# Substitutions in a minibinder against a Burkholderiaceae phage family protein

The target is a phage family protein from Burkholderiaceae.

Target sequence: MNDNDIEREIRAKGKTAARVTPTDIEASIEHEVYFTAAEGVAGESIGKPSWISPPSLALLTFCVLVLRNGFTVTGESACASPENFDAEIGRKIARQNAVAKIWRLEGYLLKQRLYEGR

Starting binder sequence: GEEEEREIGRRAAEGLVRFPVELLGIDPDEARKAIREAALEIDPDAEDIDAALKDFAKRVAARLGLPGSAEAMFAYIRSFGEHRARAMLRYLQQ

This is the structural model for those sequences.
Amino acid sequence: MNDNDIEREIRAKGKTAARVTPTDIEASIEHEVYFTAAEGVAGESIGKPSWISPPSLALLTFCVLVLRNGFTVTGESACASPENFDAEIGRKIARQNAVAKIWRLEGYLLKQRLYEGR
Amino acid sequence: GEEEEREIGRRAAEGLVRFPVELLGIDPDEARKAIREAALEIDPDAEDIDAALKDFAKRVAARLGLPGSAEAMFAYIRSFGEHRARAMLRYLQQ
Repeated sequence: MNDNDIEREIRAKGKTAARVTPTDIEASIEHEVYFTAAEGVAGESIGKPSWISPPSLALLTFCVLVLRNGFTVTGESACASPENFDAEIGRKIARQNAVAKIWRLEGYLLKQRLYEGR
Repeated sequence: GEEEEREIGRRAAEGLVRFPVELLGIDPDEARKAIREAALEIDPDAEDIDAALKDFAKRVAARLGLPGSAEAMFAYIRSFGEHRARAMLRYLQQ
């Protein structure tokens, strides 16, 4: 069950007082950046003696989301076996893990705003 | 210069050997042979280097009997960057 399925159930049951929605989460994201750990090492090595990362770092994918207010969250995905590596799936999982952090941040912010409005 | 380019290629080639050895348990000499033989079939001056490196990775993986690892191997080679990857292919072809 994904966030959109839960959203449909919430609306069907009329549970729509102030809340964070999947649309709010997506609207908060300004930039998405992806790279593998191997690519990150190669970038850090510019201008230094030639260095080749350990091959296992190619199996580790990072997603960095930059929110509209400039805050950043990260997510990652790794596979244990090269045979299970898929760049697109790795990016999707890394993004999901980053988005999970935004849900917590936005939930806290909503609770704080409601508290302050009392 | 030319000696610096050859050194860049040598180090990248040594790095690539680590992929099948460390992640897949392949004998180092077997890995070197497969990599060298596959490199002879690739144009290091190809306009579309990503396509050439994908083909290279497929050929290496096939020679090692591990075609399912080609995509990960390509991702690793791509992390070297275009310059080092071309230098690697040229080194392997000498």

All structures here were modelled, and every effect on binding is a prediction drawn from those models rather than a measurement.

## The target's Trp51 loop and Pro55

The first mutant carried Arg84His, in the binder's helix 5, where the arginine had no consistent contact with the target. It was about as good a predicted binder as the starting design, which remained the incumbent. The histidine lay against the target's Trp51, but this contact brought no evident gain.

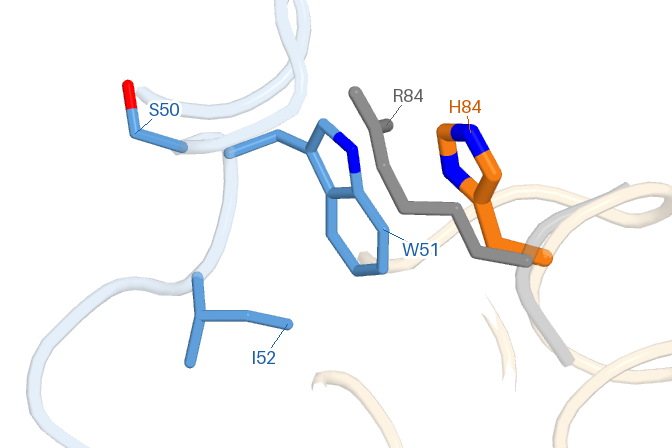
Arg84His near the target's Ser50, Trp51 and Ile52, with the old side chain in gray, the new one in orange and target residues in blue. Only one of the repeated predictions is pictured each time, with dashes for its possible hydrogen bonds; the description keeps to bonds found in a majority of the models.

Arg11Gln changed a helix 1 residue that only grazed the target's Ser50 and Ile52. Predicted binding was essentially unchanged, and the substitution was not kept. The glutamine formed a hydrogen bond to the target's Trp51, which in this setting apparently did little more than replace what the arginine offered.

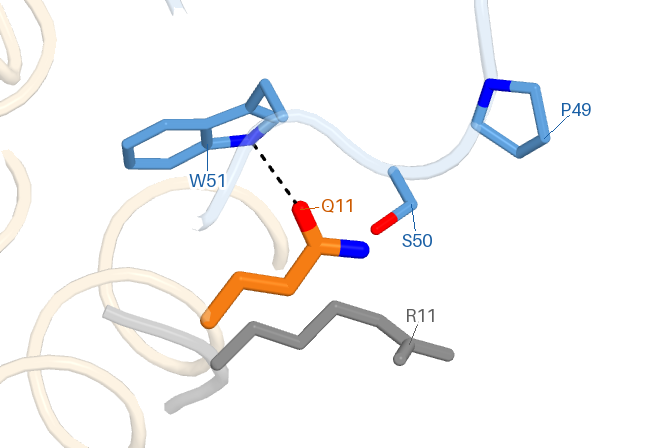
Arg11Gln beside the target's Pro49, Ser50 and Trp51.

Phe19Trp enlarged a helix 1 ring that rested on the target's Pro55 and Pro82. The result was a poorer predicted binder. Tryptophan reached the same prolines, so its extra bulk found no new partner and may have fitted less comfortably between them.

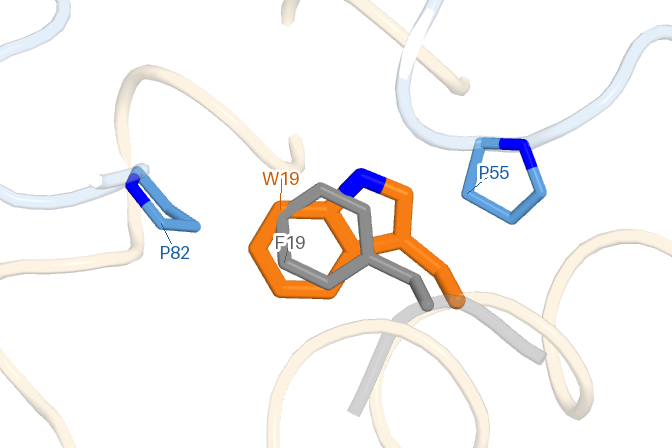
Phe19Trp with the target's Pro55 and Pro82.

Ala12Gly removed a helix 1 methyl group that lightly touched the target's Ile52. This mutant was a better predicted binder and became the incumbent. Gly12 had only slight contact with the target's Trp51 and Ile52, but the binder's Arg11 now packed against Trp51. Glycine usually costs a helix some stability, so the benefit may have come from letting the target's loop settle closer.

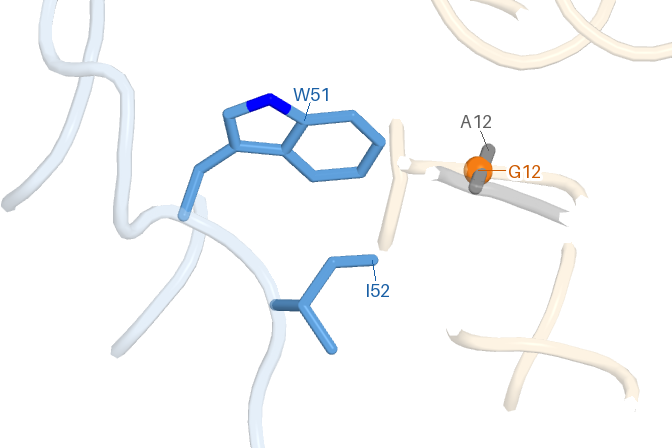
Ala12Gly next to the target's Trp51 and Ile52.

## The surface around the target's Pro55 and Pro82

In helix 1, Leu23Ser replaced a side chain that sat against the target's Pro55, Ser56 and Pro82. It gave a much poorer predicted binder than the incumbent. Serine only brushed the prolines and no longer reached Ser56. A short polar group probably left this largely nonpolar surface uncovered.

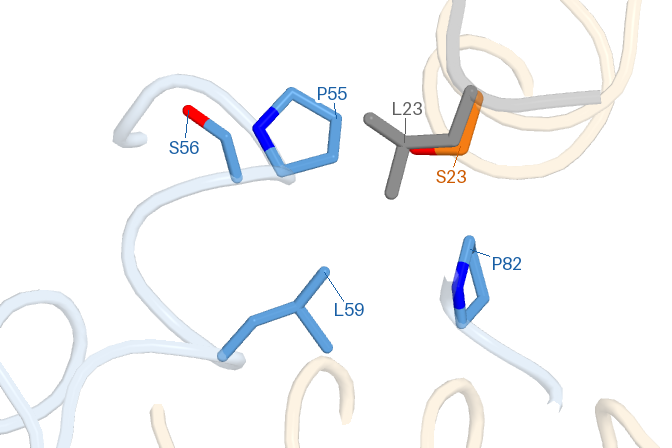
Leu23Ser among the target's Pro55, Ser56, Leu59 and Pro82.

Ala72Glu put a charge in helix 4, where the alanine nestled against the target's Pro82 and Phe85. This too was a much poorer predicted binder. The modelled complex had no reliable arrangement, so no new contacts could be read from it. A larger, charged side chain would plausibly be hard to bury against those rings.

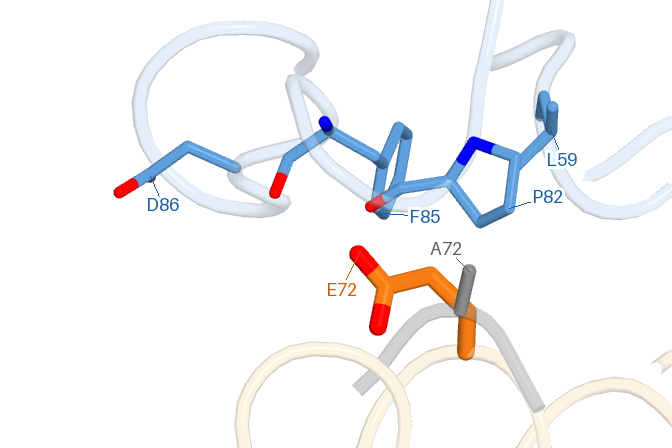
Ala72Glu with the target's Leu59, Pro82, Phe85 and Asp86.

Tyr76Trp altered a helix 4 residue that hydrogen-bonded to the backbone of the target's Ser53 and leaned on Pro55 and Ala58. The mutant was a poorer predicted binder. Tryptophan spread across the target's Ala38, Ile52, Ser53, Pro54, Pro55 and Ala58, but the backbone hydrogen bond was gone. Broader packing seemingly could not make up for a well-placed hydroxyl.

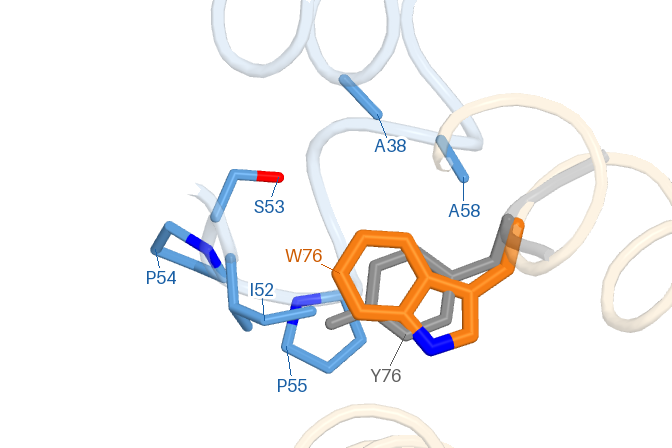
Tyr76Trp amid the target's Ala38, Ile52, Ser53, Pro54, Pro55 and Ala58.

## The target's Trp51 and Ile52

Phe80Trp enlarged the helix 4 ring that lay on the target's Trp51 and Ile52. A better predicted binder resulted, and it took over as the incumbent, now carrying Ala12Gly + Phe80Trp. Trp80 kept the same partners, while the binder's Arg11 stopped packing on Trp51. The larger ring may have covered these hydrophobic loop residues more fully, although the contacts alone did not show why it helped.

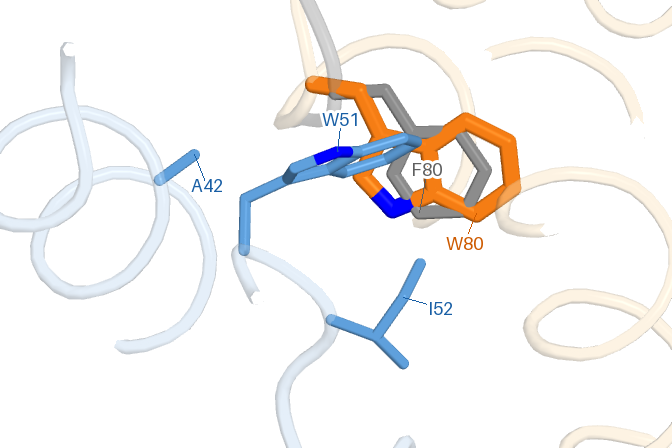
Phe80Trp with the target's Ala42, Trp51 and Ile52.

Gly12Asn added a side chain where the helix 1 glycine just skimmed the target's Trp51 and Ile52. The mutant was a far poorer predicted binder. Asparagine made only faint contact with Ile52, and the binder's Trp80 lost its packing on that residue. With glycine ahead of both alanine and asparagine, the likely lesson was that position 12 needed to leave room for the loop.

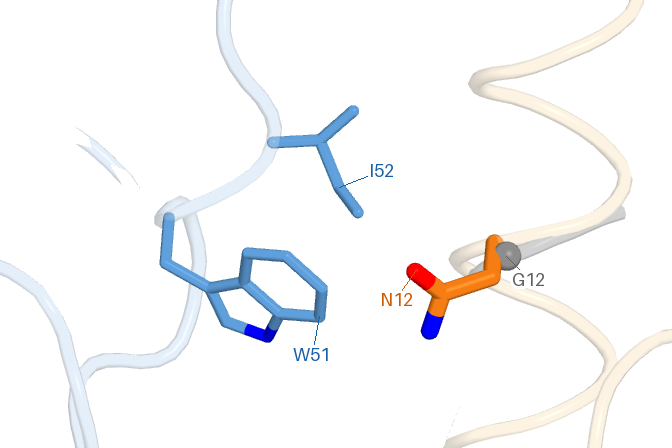
Gly12Asn facing the target's Trp51 and Ile52.

## Where helices 1 and 4 meet the target's prolines

Leu24Ile changed the branching of a helix 1 side chain that touched the target's Pro82. It made a poorer predicted binder. Isoleucine still met Pro82, and elsewhere the binder's Ile8 gained packing on the target's Trp51, as did Arg11 on Pro49 and Trp51. These contacts did not explain the decline, though branching next to the backbone tends to suit a helix less well.

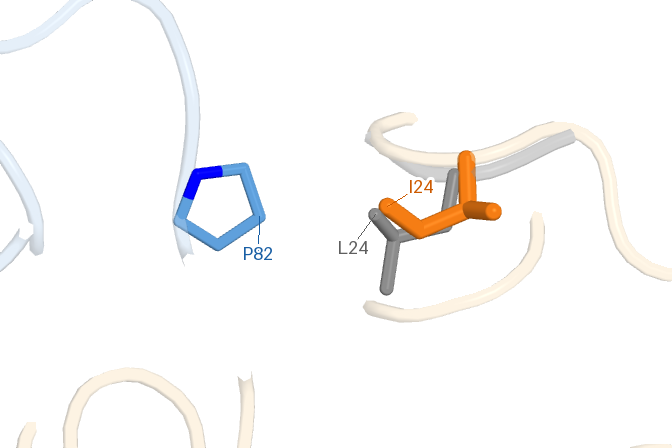
Leu24Ile beside the target's Pro82.

Tyr76Trp was then tested in the incumbent containing Trp80, where the tyrosine still bonded to the target's Ser53 backbone and lay on Pro55 and Ala58. Again the mutant was a poorer predicted binder. This time tryptophan packed on the target's Ile52, Pro55 and Ala58 and made a hydrogen bond to Ser53, while the binder's Ile8 and Arg11 gained the same loop contacts as in Leu24Ile. A bond to Ser53 was thus not sufficient, and the tyrosine's particular geometry probably mattered.

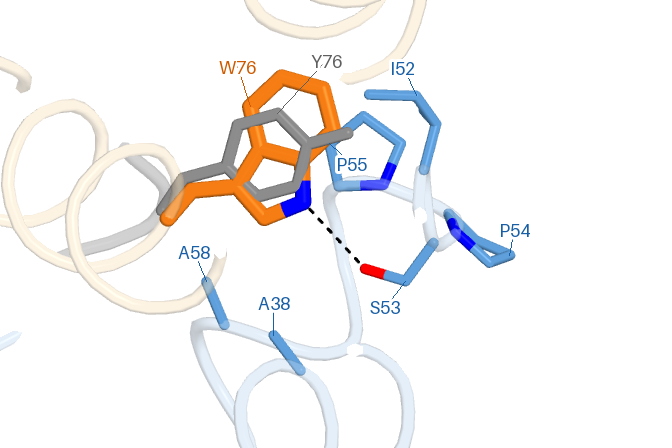
Tyr76Trp with the target's Ala38, Ile52, Ser53, Pro54, Pro55 and Ala58.

Ala72Ile offered a larger nonpolar group in place of the methyl against the target's Pro82 and Phe85. The outcome was a much poorer predicted binder. Isoleucine also reached the target's Ala58 and Leu59, and the binder's Ile8 and Arg11 again picked up loop contacts. However, the binder's Phe19 lost the target's Pro82, and its Glu71 lost a hydrogen bond to the target's Ala87 backbone. The added bulk appeared to wedge neighboring contacts apart.

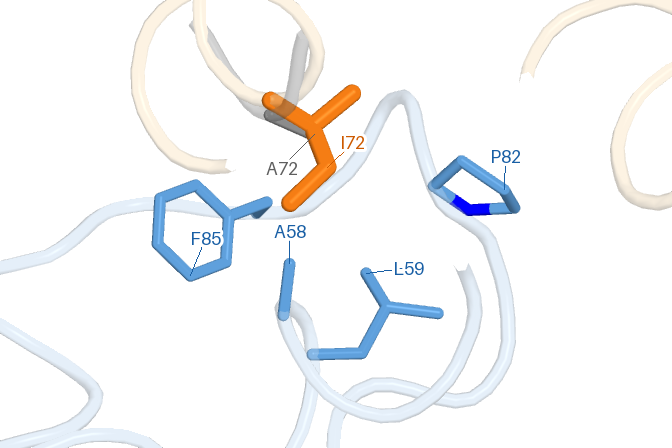
Ala72Ile among the target's Ala58, Leu59, Pro82 and Phe85.

Tyr76Phe removed only the hydroxyl that bonded to the target's Ser53 backbone, leaving the ring that rested on Pro55 and Ala58. This was a poorer predicted binder than the incumbent. The ring's packing survived and the binder's Ile8 gained contact with the target's Trp51, but the hydrogen bond disappeared. This was the most direct evidence that the hydroxyl contributed.

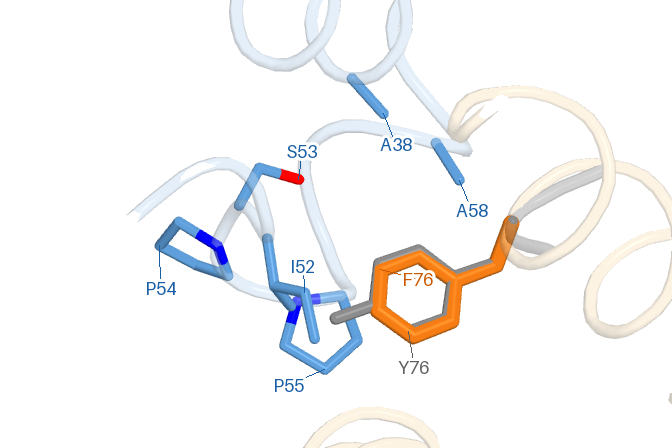
Tyr76Phe amid the target's Ala38, Ile52, Ser53, Pro54, Pro55 and Ala58.

Ala72Leu brought a differently branched side chain to the alanine's site on the target's Pro82 and Phe85. It yielded a poorer predicted binder, though the drop was smaller than with isoleucine. Leucine kept those partners and added the target's Ala58 and Leu59, while the binder's Phe19 and Leu23 both came off Pro82. Its shape may have been easier to accommodate, but it still seemed to crowd helix 1 away.

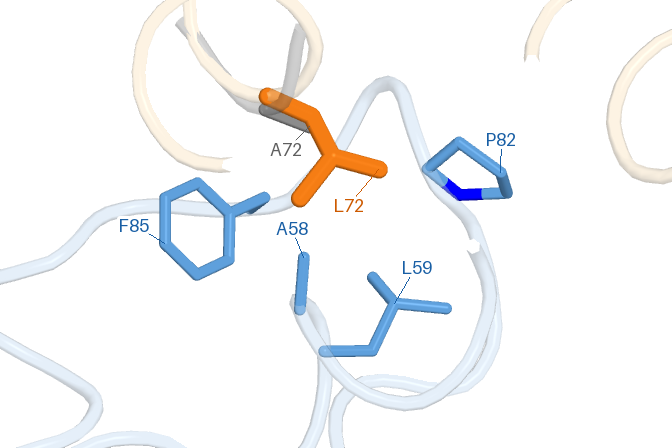
Ala72Leu among the target's Ala58, Leu59, Pro82 and Phe85.

## The target's Pro49–Pro55 stretch and Pro82

Arg84Gly removed the helix 5 side chain, which in this incumbent packed against the target's Trp51. The mutant was a far poorer predicted binder. Glycine scarcely touched Trp51, although the binder's Ile8 gained contact with it. Since histidine had been tolerated in the starting design, the loss probably reflected missing cover for Trp51 or a less stable helix, more than a need for positive charge.

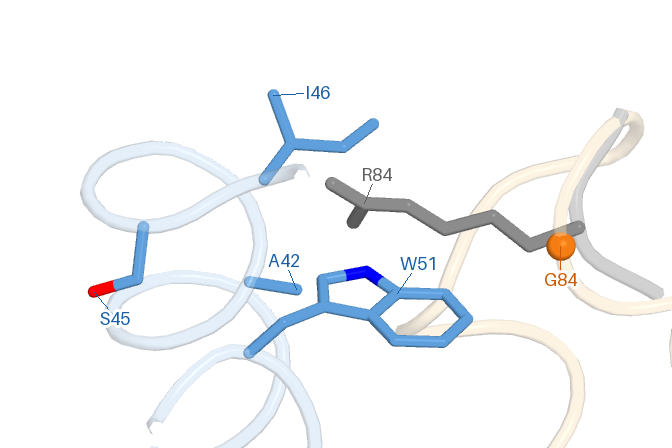
Arg84Gly near the target's Ala42, Ser45, Ile46 and Trp51.

Glu22Lys reversed the charge of a helix 1 residue lying against the target's Pro55. It proved a much poorer predicted binder. Lysine kept only a glancing contact with the proline, while the binder's Ile8 gained packing on the target's Trp51. The glutamate had no salt bridge to the target, so the contacts hardly accounted for so large a fall. Repulsion from the binder's own Arg18, a helical turn away, was one possibility.

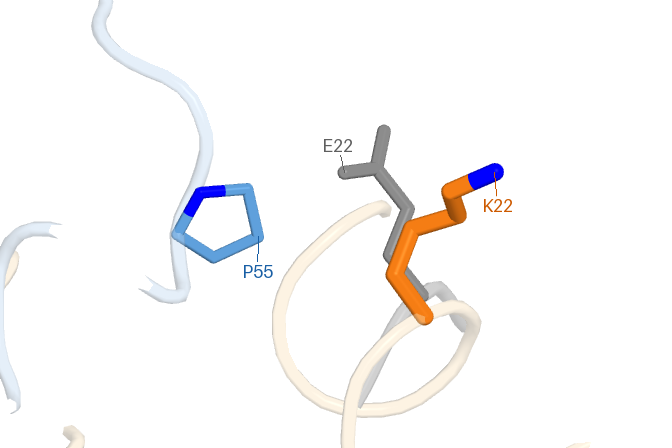
Glu22Lys beside the target's Pro55.

Phe19Tyr added a hydroxyl to the helix 1 ring that spanned the target's Pro55 and Pro82. This gave a poorer predicted binder. Tyrosine held on to Pro55 but lost Pro82. Together with the tryptophan result, this suggested a nonpolar site already well filled by phenylalanine.

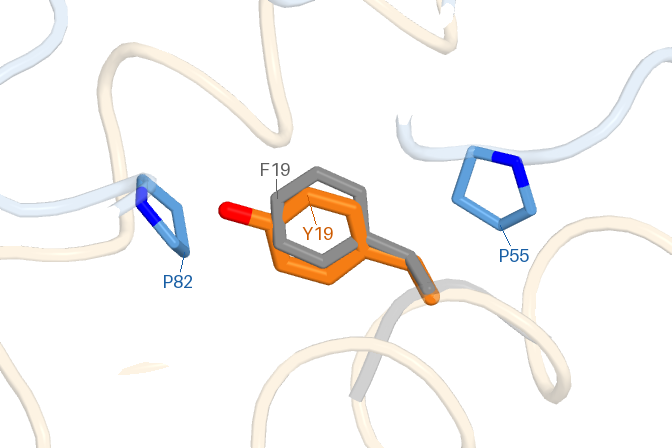
Phe19Tyr with the target's Pro55 and Pro82.

Ala72Phe placed an aromatic ring where the helix 4 alanine met the target's Pro82 and Phe85. The mutant was a much poorer predicted binder. The ring touched the target's Ala58, Leu59, Pro82 and Phe85, and the binder's Arg11 gained packing on Trp51, but its Glu22 slipped off the target's Pro55. Every larger residue tried at position 72 had fared worse, which pointed to a lack of space.

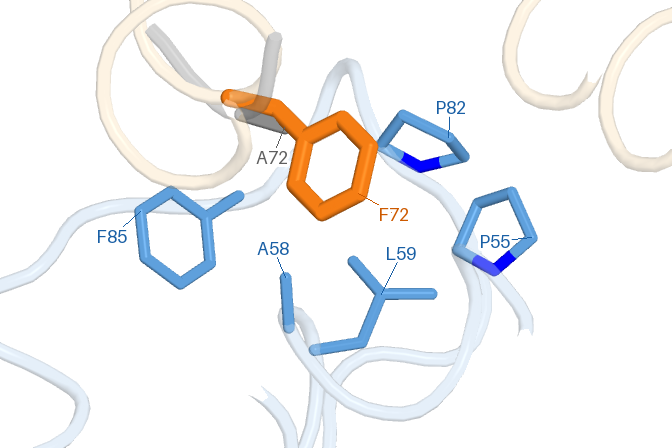
Ala72Phe among the target's Pro55, Ala58, Leu59, Pro82 and Phe85.

Arg11Gln was tested in the Ala12Gly + Phe80Trp incumbent, whose helix 1 arginine hydrogen-bonded to the backbone of the target's Pro49. Here it produced a better predicted binder and was kept. Glutamine bonded to the backbone at both Pro49 and Trp51 and packed against Trp51. The binder's Ile8 also gained packing on Trp51, and its Arg84 formed a hydrogen bond to the target's Ser45.

The same substitution had been neutral in the starting design, so Gly12, Trp80 or both may have positioned the loop to suit the shorter amide. The Ile8 contact was unlikely to be the whole explanation, having also appeared in several poorer mutants.

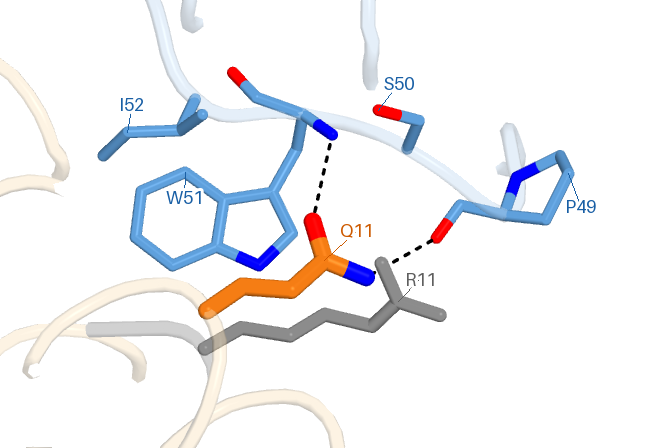
Arg11Gln with the target's Pro49, Ser50, Trp51 and Ile52.

## The resulting complex

The best design overall combined Arg11Gln + Ala12Gly + Phe80Trp. It was a much better predicted binder than the starting design, and its interface was modelled with confidence.

Final binder sequence: GEEEEREIGRQGAEGLVRFPVELLGIDPDEARKAIREAALEIDPDAEDIDAALKDFAKRVAARLGLPGSAEAMFAYIRSWGEHRARAMLRYLQQ

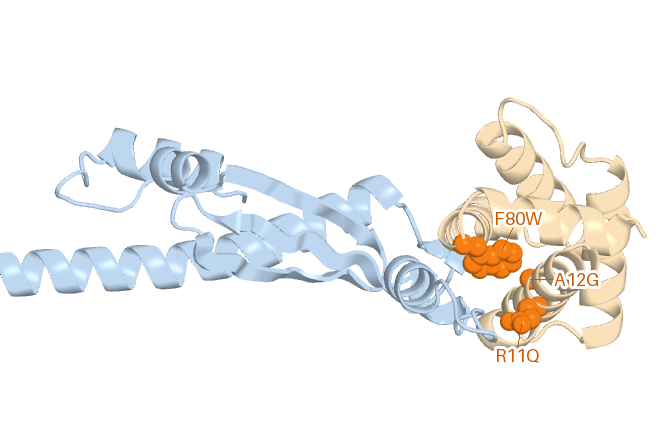
The whole final complex, with the target in pale blue, the binder in pale orange and the side chains that differ from the start as orange spheres.

## What the target wants from a binder

The predictions favored close cover of the target's Trp51 and Ile52, where all the retained substitutions lay. On the binder, that meant tryptophan at 80, glycine at 12 to leave room and, with those in place, glutamine at 11 to bond to the loop's backbone. Ile8 and Arg84 also lay against Trp51, with Arg84 bonding to the target's Ser45 and Ala42 backbone. Position 84 appeared to need a substantial side chain.

Around the target's Pro55, Pro82 and Phe85, the predictions favored the binder's original residues: Phe19, Leu23 and Leu24 for nonpolar packing, a small Ala72, and Tyr76 for its hydrogen bond to the target's Ser53 backbone. Glutamate was preferred to lysine at 22, for uncertain reasons. The binder's Arg18, Glu71, Ala75 and Ser79 also made contacts but were never varied.

The largest predicted penalties came from bulk or charge at 72, asparagine at 12, serine at 23, lysine at 22 and glycine at 84. Other aromatics at 19 or 76 and isoleucine at 24 were also disfavored. Touching more of the target was no guarantee of better predicted binding, especially when a larger side chain displaced its neighbors.